Student: The target is a KTSC domain-containing protein from Acidobacteriota: MPSTVIAAMHYDAASHVLTIVYRGKRGVYHYFEVPPEEYAAFRAATSKGTYLNEIFKPKGYLFERQKASASG

The starting nanobody, numbered sequentially along the chain, is: QVQLQESGGGLVQAGDSLRLSCAASGRTSSLVVMGWFRQAPGKEREFVAASGRGTRYTDSVKGRFTISRNNAKNTVYLQMNSLKPEDTAVYYCVATTQLYTGGVNEPEAYDYWGQGTQVTVSS

The predicted pose of the binder on its target:
Amino acid sequence: MPSTVIAAMHYDAASHVLTIVYRGKRGVYHYFEVPPEEYAAFRAATSKGTYLNEIFKPKGYLFERQKASASG
Amino acid sequence: QVQLQESGGGLVQAGDSLRLSCAASGRTSSLVVMGWFRQAPGKEREFVAASGRGTRYTDSVKGRFTISRNNAKNTVYLQMNSLKPEDTAVYYCVATTQLYTGGVNEPEAYDYWGQGTQVTVSS
Repeated sequence: MPSTVIAAMHYDAASHVLTIVYRGKRGVYHYFEVPPEEYAAFRAATSKGTYLNEIFKPKGYLFERQKASASG
Repeated sequence: QVQLQESGGGLVQAGDSLRLSCAASGRTSSLVVMGWFRQAPGKEREFVAASGRGTRYTDSVKGRFTISRNNAKNTVYLQMNSLKPEDTAVYYCVATTQLYTGGVNEPEAYDYWGQGTQVTVSS
């Protein structure tokens, strides 16, 4: 199910890094030390935007971001 | 309101170790992330390390620096081993209650900043 906020998600199971590519100017976010079960729940969520804002973000994973360079 | 007080800076030789401390006071119960930035003369502030749900380090200090916390004392530490002249900078303690607006490596993510402690590494 496509999200109006999230363009792509990629999870690296070896490093436990969840990468979220946001639509628009927010860019690419790398969330660190994300357990595989968190990714599974996020991927399976009916609304990925709601999961992101109400469940995932409040958990406080450390992240680094890379802004989108020119496209939205 | 939160105040941050750094200590442990000084002048050392290349290869030496130093341990920085930062004590948080005030409304500290909501602090989620504490960490360190540094600023060398003529350069922008650079992320060094952060401690929250986990830990993160800038690449140039990995394997040499270790961040740790004592939550009972609301204190964060930076153990700096194998110091190099390139590590010379003012080191700032930083803290925030949330990471919704910026990543750990961005100054804008942090609500609270200490006054800084000078670390000088001579060759």

All structures and outcomes here are model predictions, so experiments might show something different. How does G54I+L99W fare?

Tutor: It ranks far lower than the start. The binder's Gly54, in CDR2, only grazes target Glu33 and Leu62, while its Leu99, in CDR3, rests against target Leu62 and Phe63. The mutant has no reliable pose. Both swaps add bulk, so crowding is plausible, but neither can be singled out.

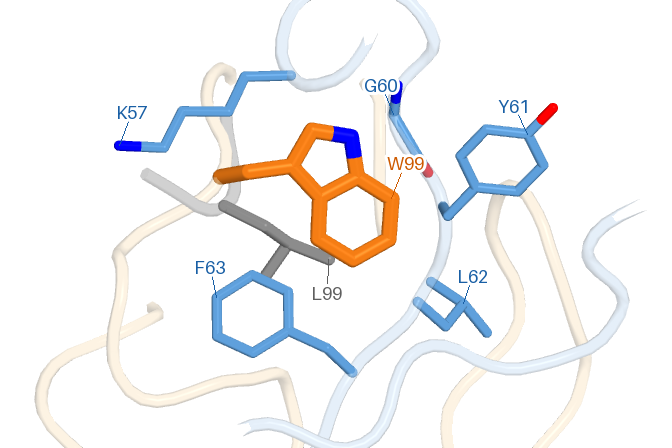
L99W overlaid on the earlier pose near target Leu62 and Phe63, with the old side chain gray, the new one orange and target residues blue. Here and below, any dashes link polar atoms that lie close in one sampled model; some don't hold up in repeat predictions, and the text doesn't count them.

Student: What about G52D+G103R?

Tutor: The modelled interaction gets much weaker. Gly52 in CDR2 originally skims target Leu62, and Gly103 in CDR3 skims the target strand from Phe63 to Arg65. Long or charged side chains may not fit there, though without a dependable pose that remains a guess.

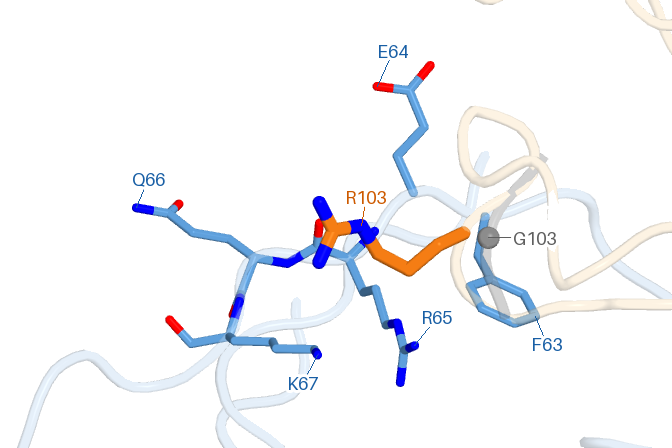
G103R overlaid on the earlier pose beside target Phe63, Glu64 and Arg65.

Student: And G54A+T55D?

Tutor: This ranks far lower too, with no convincing placement. The binder's Thr55 starts with a backbone hydrogen bond to target Glu33. An aspartate there could be repelled by that glutamate, but the added methyl at 54 might also contribute.

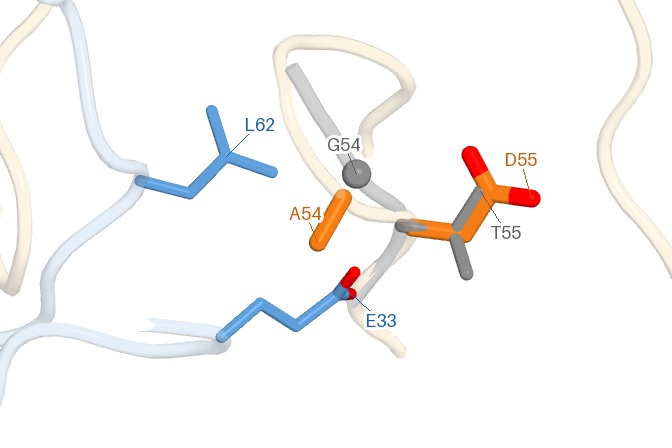
G54A+T55D overlaid on the earlier pose near target Glu33 and Leu62.

Student: What does R53W+E106D do?

Tutor: It ranks lower. In the incumbent, CDR2's Arg53 lies along target Lys59, Gly60 and Tyr61 and hydrogen-bonds to the Lys59 backbone, while CDR3's Glu106 forms a salt bridge with target Arg65. Tryptophan is bulkier and aspartate has less reach, but the pose is too uncertain to show which matters.

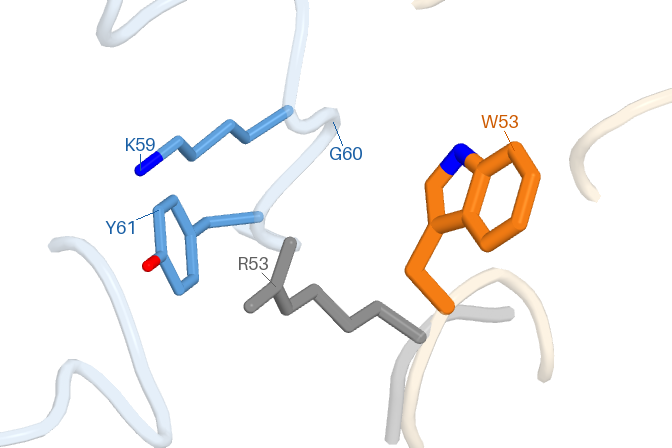
R53W beside target Lys59, Gly60 and Tyr61.

Student: How about L99F+Y100D?

Tutor: The modelled interaction gets stronger, and this becomes the incumbent. The binder's Phe99 keeps leucine's contacts with target Leu62 and Phe63 and also reaches Tyr61. A ring plausibly suits this hydrophobic, aromatic patch. Position 100 makes no lasting contact before or after, but the swaps come together, so the credit stays shared.

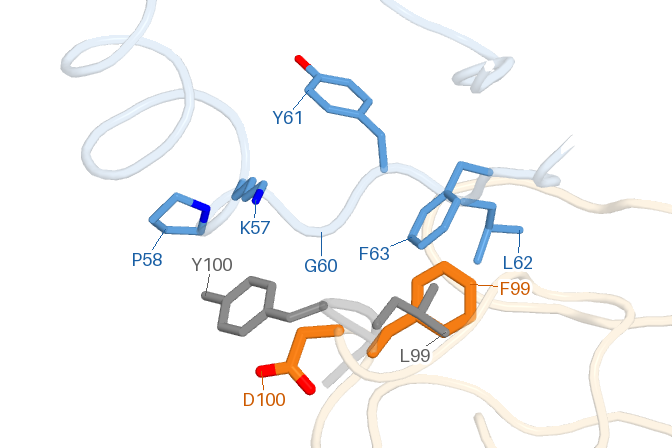
L99F+Y100D with target Tyr61, Leu62 and Phe63.

Student: What happens with N105H?

Tutor: It ranks below the incumbent. Histidine sits against target Glu64 just as asparagine does. Elsewhere, the binder's Arg53 gains a backbone-to-backbone hydrogen bond with target Gly60, but its Glu108 loses a salt bridge to target Arg65. That lost charge pair may outweigh the gain.

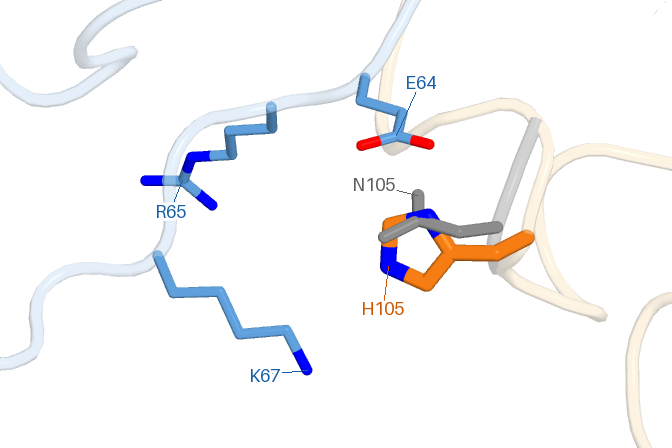
N105H near target Glu64, Arg65 and Lys67.

Student: And R53G+G54E?

Tutor: The modelled interaction is far weaker, and no pose can be trusted. Glycine removes the side chain that lies against target Lys59 and Tyr61, while glutamate brings negative charge close to target Glu33. Either could be costly.

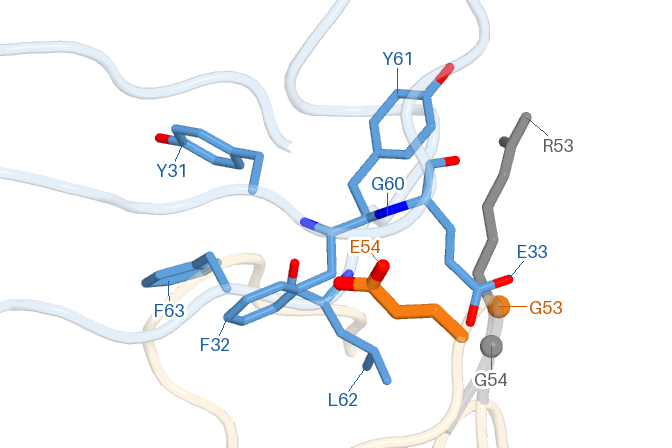
R53G+G54E overlaid on the earlier pose near target Glu33, Tyr61 and Leu62.

Student: Where does T101Y land?

Tutor: About level, so the incumbent stays. CDR3's Thr101 has no persistent target contact, and tyrosine only brushes target Phe63. The ring apparently finds too little surface to make a difference.

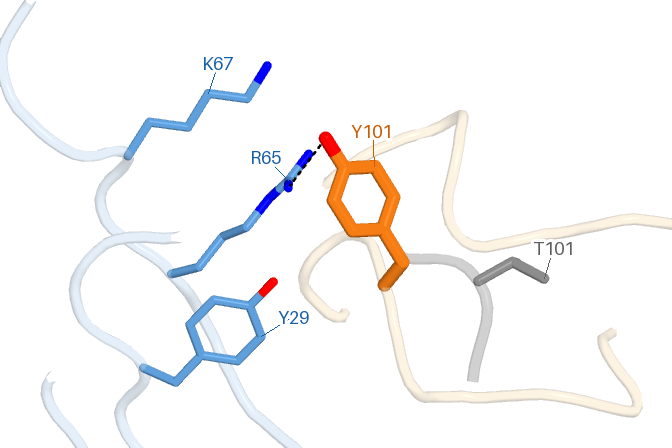
T101Y with target Tyr29, Arg65 and Lys67.

Student: What about F99M+E106T?

Tutor: The modelled interaction weakens. Methionine keeps only target Phe63 of the three residues phenylalanine covers. Neutral threonine gives up the salt bridge to target Arg65, and the binder's Glu108 loses its own as well. Both hydrophobic packing and charge pairing shrink, so either may be responsible.

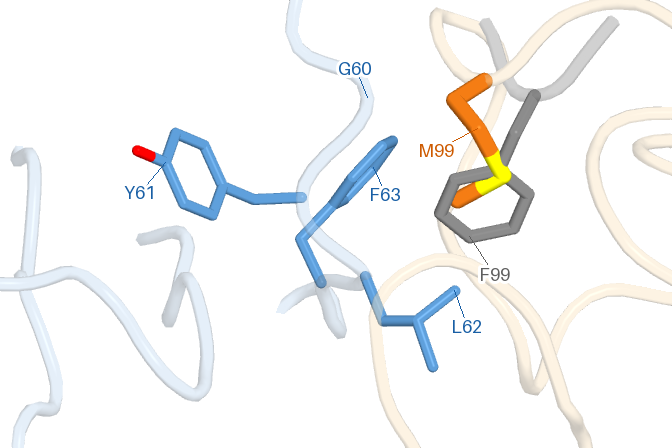
F99M beside target Tyr61, Leu62 and Phe63.

Student: How does R53Y compare?

Tutor: The ranking is essentially unchanged, and the incumbent stays. Tyrosine still rests on target Tyr61 but lacks arginine's hydrogen bonds to Tyr61 and the Lys59 backbone. Perhaps ring packing compensates, or those bonds contribute little.

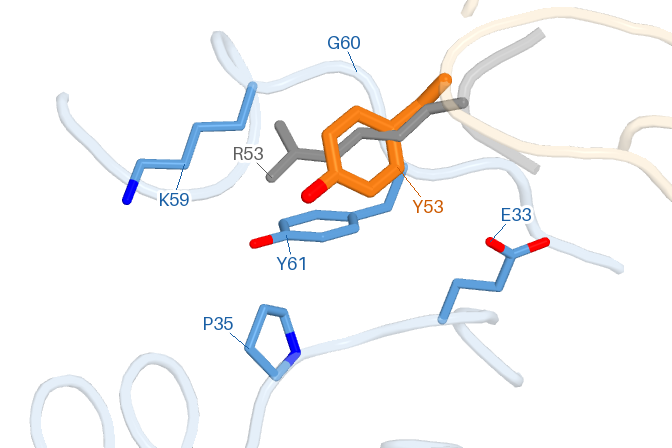
R53Y near target Lys59, Gly60 and Tyr61.

Student: And G52T+G102S?

Tutor: That mutant ranks far lower and finds no credible pose. The binder's Gly52 lies just at the edge of target Leu62, and its Gly102 lightly touches target Phe63 and Arg65. The new side chains could crowd the interface or reshape the loops, but their effects cannot be separated.

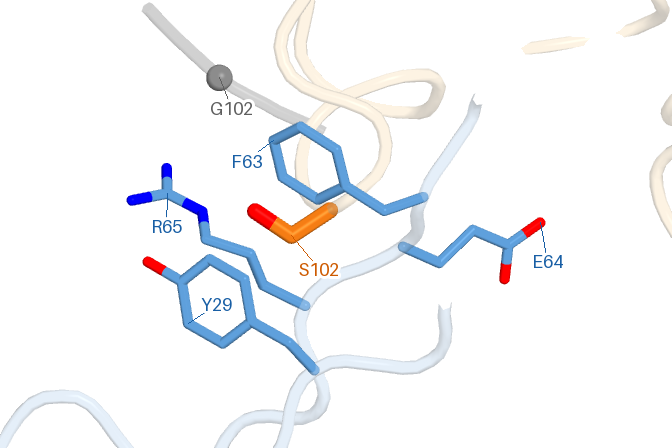
G102S overlaid on the earlier pose near target Phe63 and Arg65.

Student: What does G54Q do alone?

Tutor: It ranks lower, and its placement is uncertain. Here the cost belongs to binder position 54 itself. The spot next to target Glu33 and Leu62 may not accommodate a side chain as long as glutamine's.

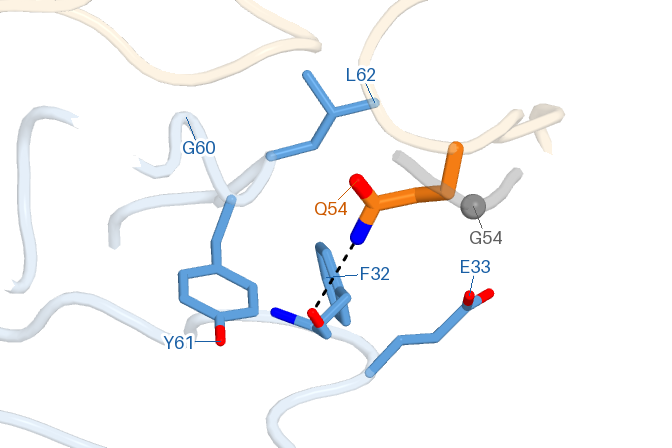
G54Q beside target Glu33 and Leu62.

Student: How about G102A?

Tutor: The modelled interaction gets much stronger, making this the new incumbent, with Phe99 and Asp100 retained. Like glycine, alanine barely meets target Phe63 and Arg65. Nearby, the binder's Thr101 gains a backbone hydrogen bond to target Tyr29, while its Val104 stops leaning on target Glu64. Alanine restricts backbone motion and may settle CDR3 into a useful shape, since its own contacts don't explain so large a gain.

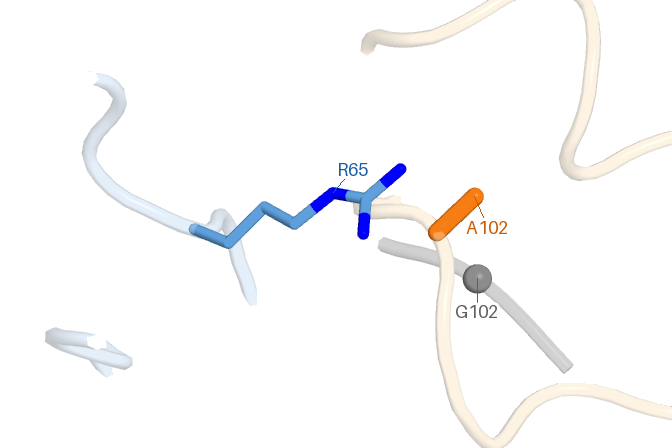
G102A near target Arg65.

Student: What about E106D alone?

Tutor: It ranks far below the new incumbent. Glutamate both lies against target Arg65 and forms a salt bridge with it, whereas aspartate holds no stable target contact. The binder's Val104 regains its contact with target Glu64, evidently too little to compensate. The charge is the same, so being one carbon shorter is the likely problem.

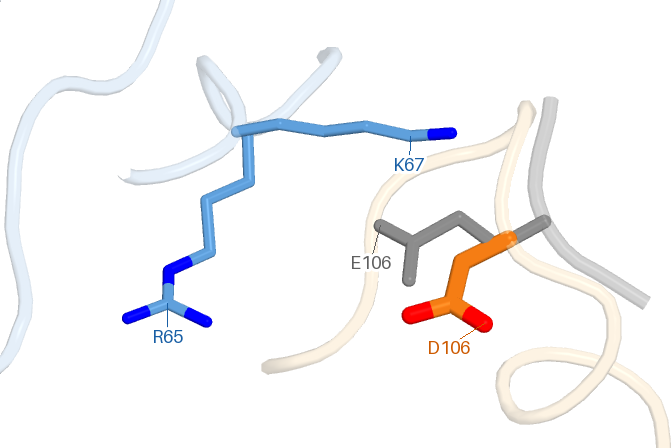
E106D near target Arg65 and Lys67.

Student: And G103L+V104M?

Tutor: The modelled interaction gets far weaker, with no reliable pose. In the incumbent, Val104 makes a backbone-to-backbone hydrogen bond with target Phe63, and Gly103 runs alongside that strand. Larger side chains might disrupt this close approach.

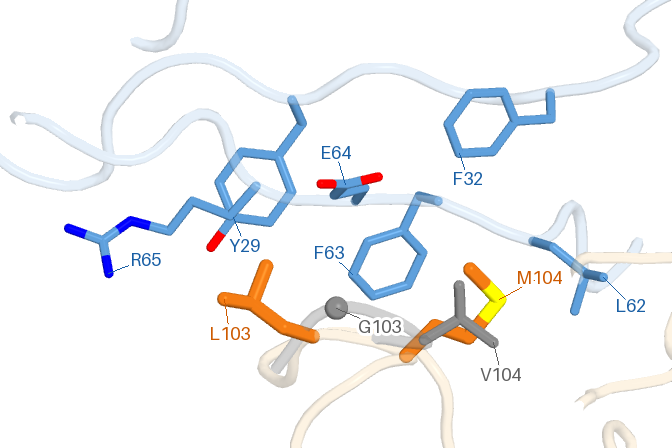
G103L+V104M with target Leu62, Phe63, Glu64 and Arg65.

Student: How does R53K+G54S fare?

Tutor: It ranks about the same, and the incumbent holds. Lysine lies along target Lys59, Gly60 and Tyr61 without arginine's hydrogen bond to the Lys59 backbone. Serine presses on target Glu33, while the binder's Thr55 loses its backbone hydrogen bond to that residue. So position 54 can take a small polar side chain, at least beside Lys53.

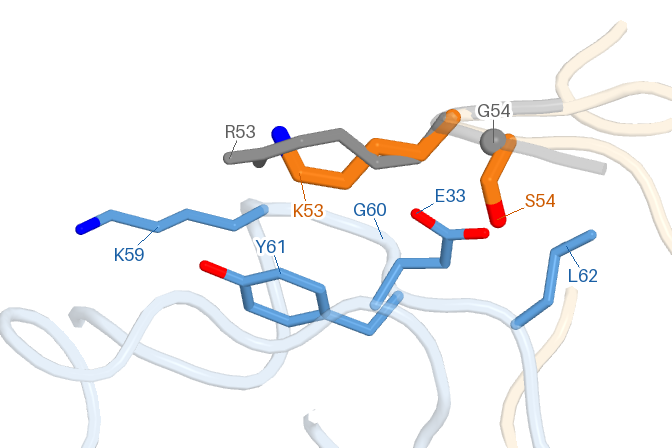
R53K+G54S with target Glu33, Lys59, Gly60 and Tyr61.

Student: What happens with A102T+G103D?

Tutor: It ranks much lower, and the pose is unresolved. Both binder positions start out just grazing the target's Phe63 to Arg65 strand. Branched threonine could distort the loop, and aspartate could crowd the strand or repel target Glu64.

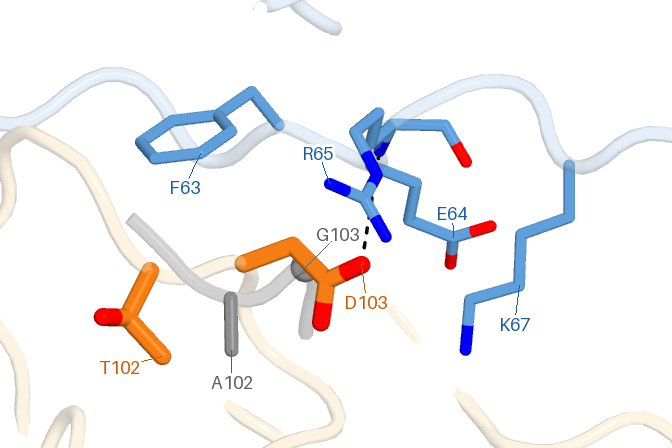
A102T+G103D near target Phe63, Glu64 and Arg65.

Student: Which design comes out best overall?

Tutor: The one carrying L99F+Y100D+G102A, which ranks far higher than the start, with a moderately confident predicted interface: QVQLQESGGGLVQAGDSLRLSCAASGRTSSLVVMGWFRQAPGKEREFVAASGRGTRYTDSVKGRFTISRNNAKNTVYLQMNSLKPEDTAVYYCVATTQFDTAGVNEPEAYDYWGQGTQVTVSS

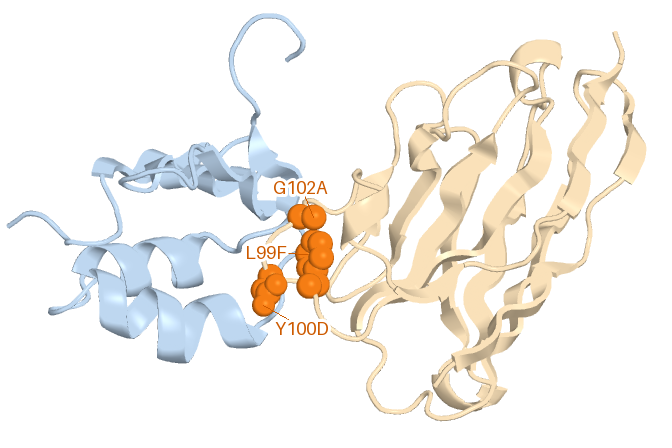
The final complex, with the target pale blue, the binder pale orange and the changed side chains as orange spheres.

Student: So what does this target want from a binder?

Tutor: The predictions favor hydrophobic cover for target Leu62 and Phe63, supplied by the binder's Phe99, introduced together with Asp100, and by its Val33 on Leu62. They also favor complementary charges: binder Arg56 pairs with target Glu64 while resting on Phe32 and Leu62, and binder Glu106 and Glu108 pair with target Arg65. Position 106 appears to need glutamate's full length.

Backbone hydrogen bonds link binder Thr55, Thr101 and Val104 to target Glu33, Tyr29 and Phe63, respectively. On the binder, alanine is favored at 102 and asparagine over histidine at 105, while 53 accepts arginine, tyrosine or, alongside Ser54, lysine against target Tyr61.

The predictions argue against shortening Glu106 or putting long side chains at 54. Gly52 and Gly103 are safest kept, since every mutant changing either ranks far lower, though always with a second swap present.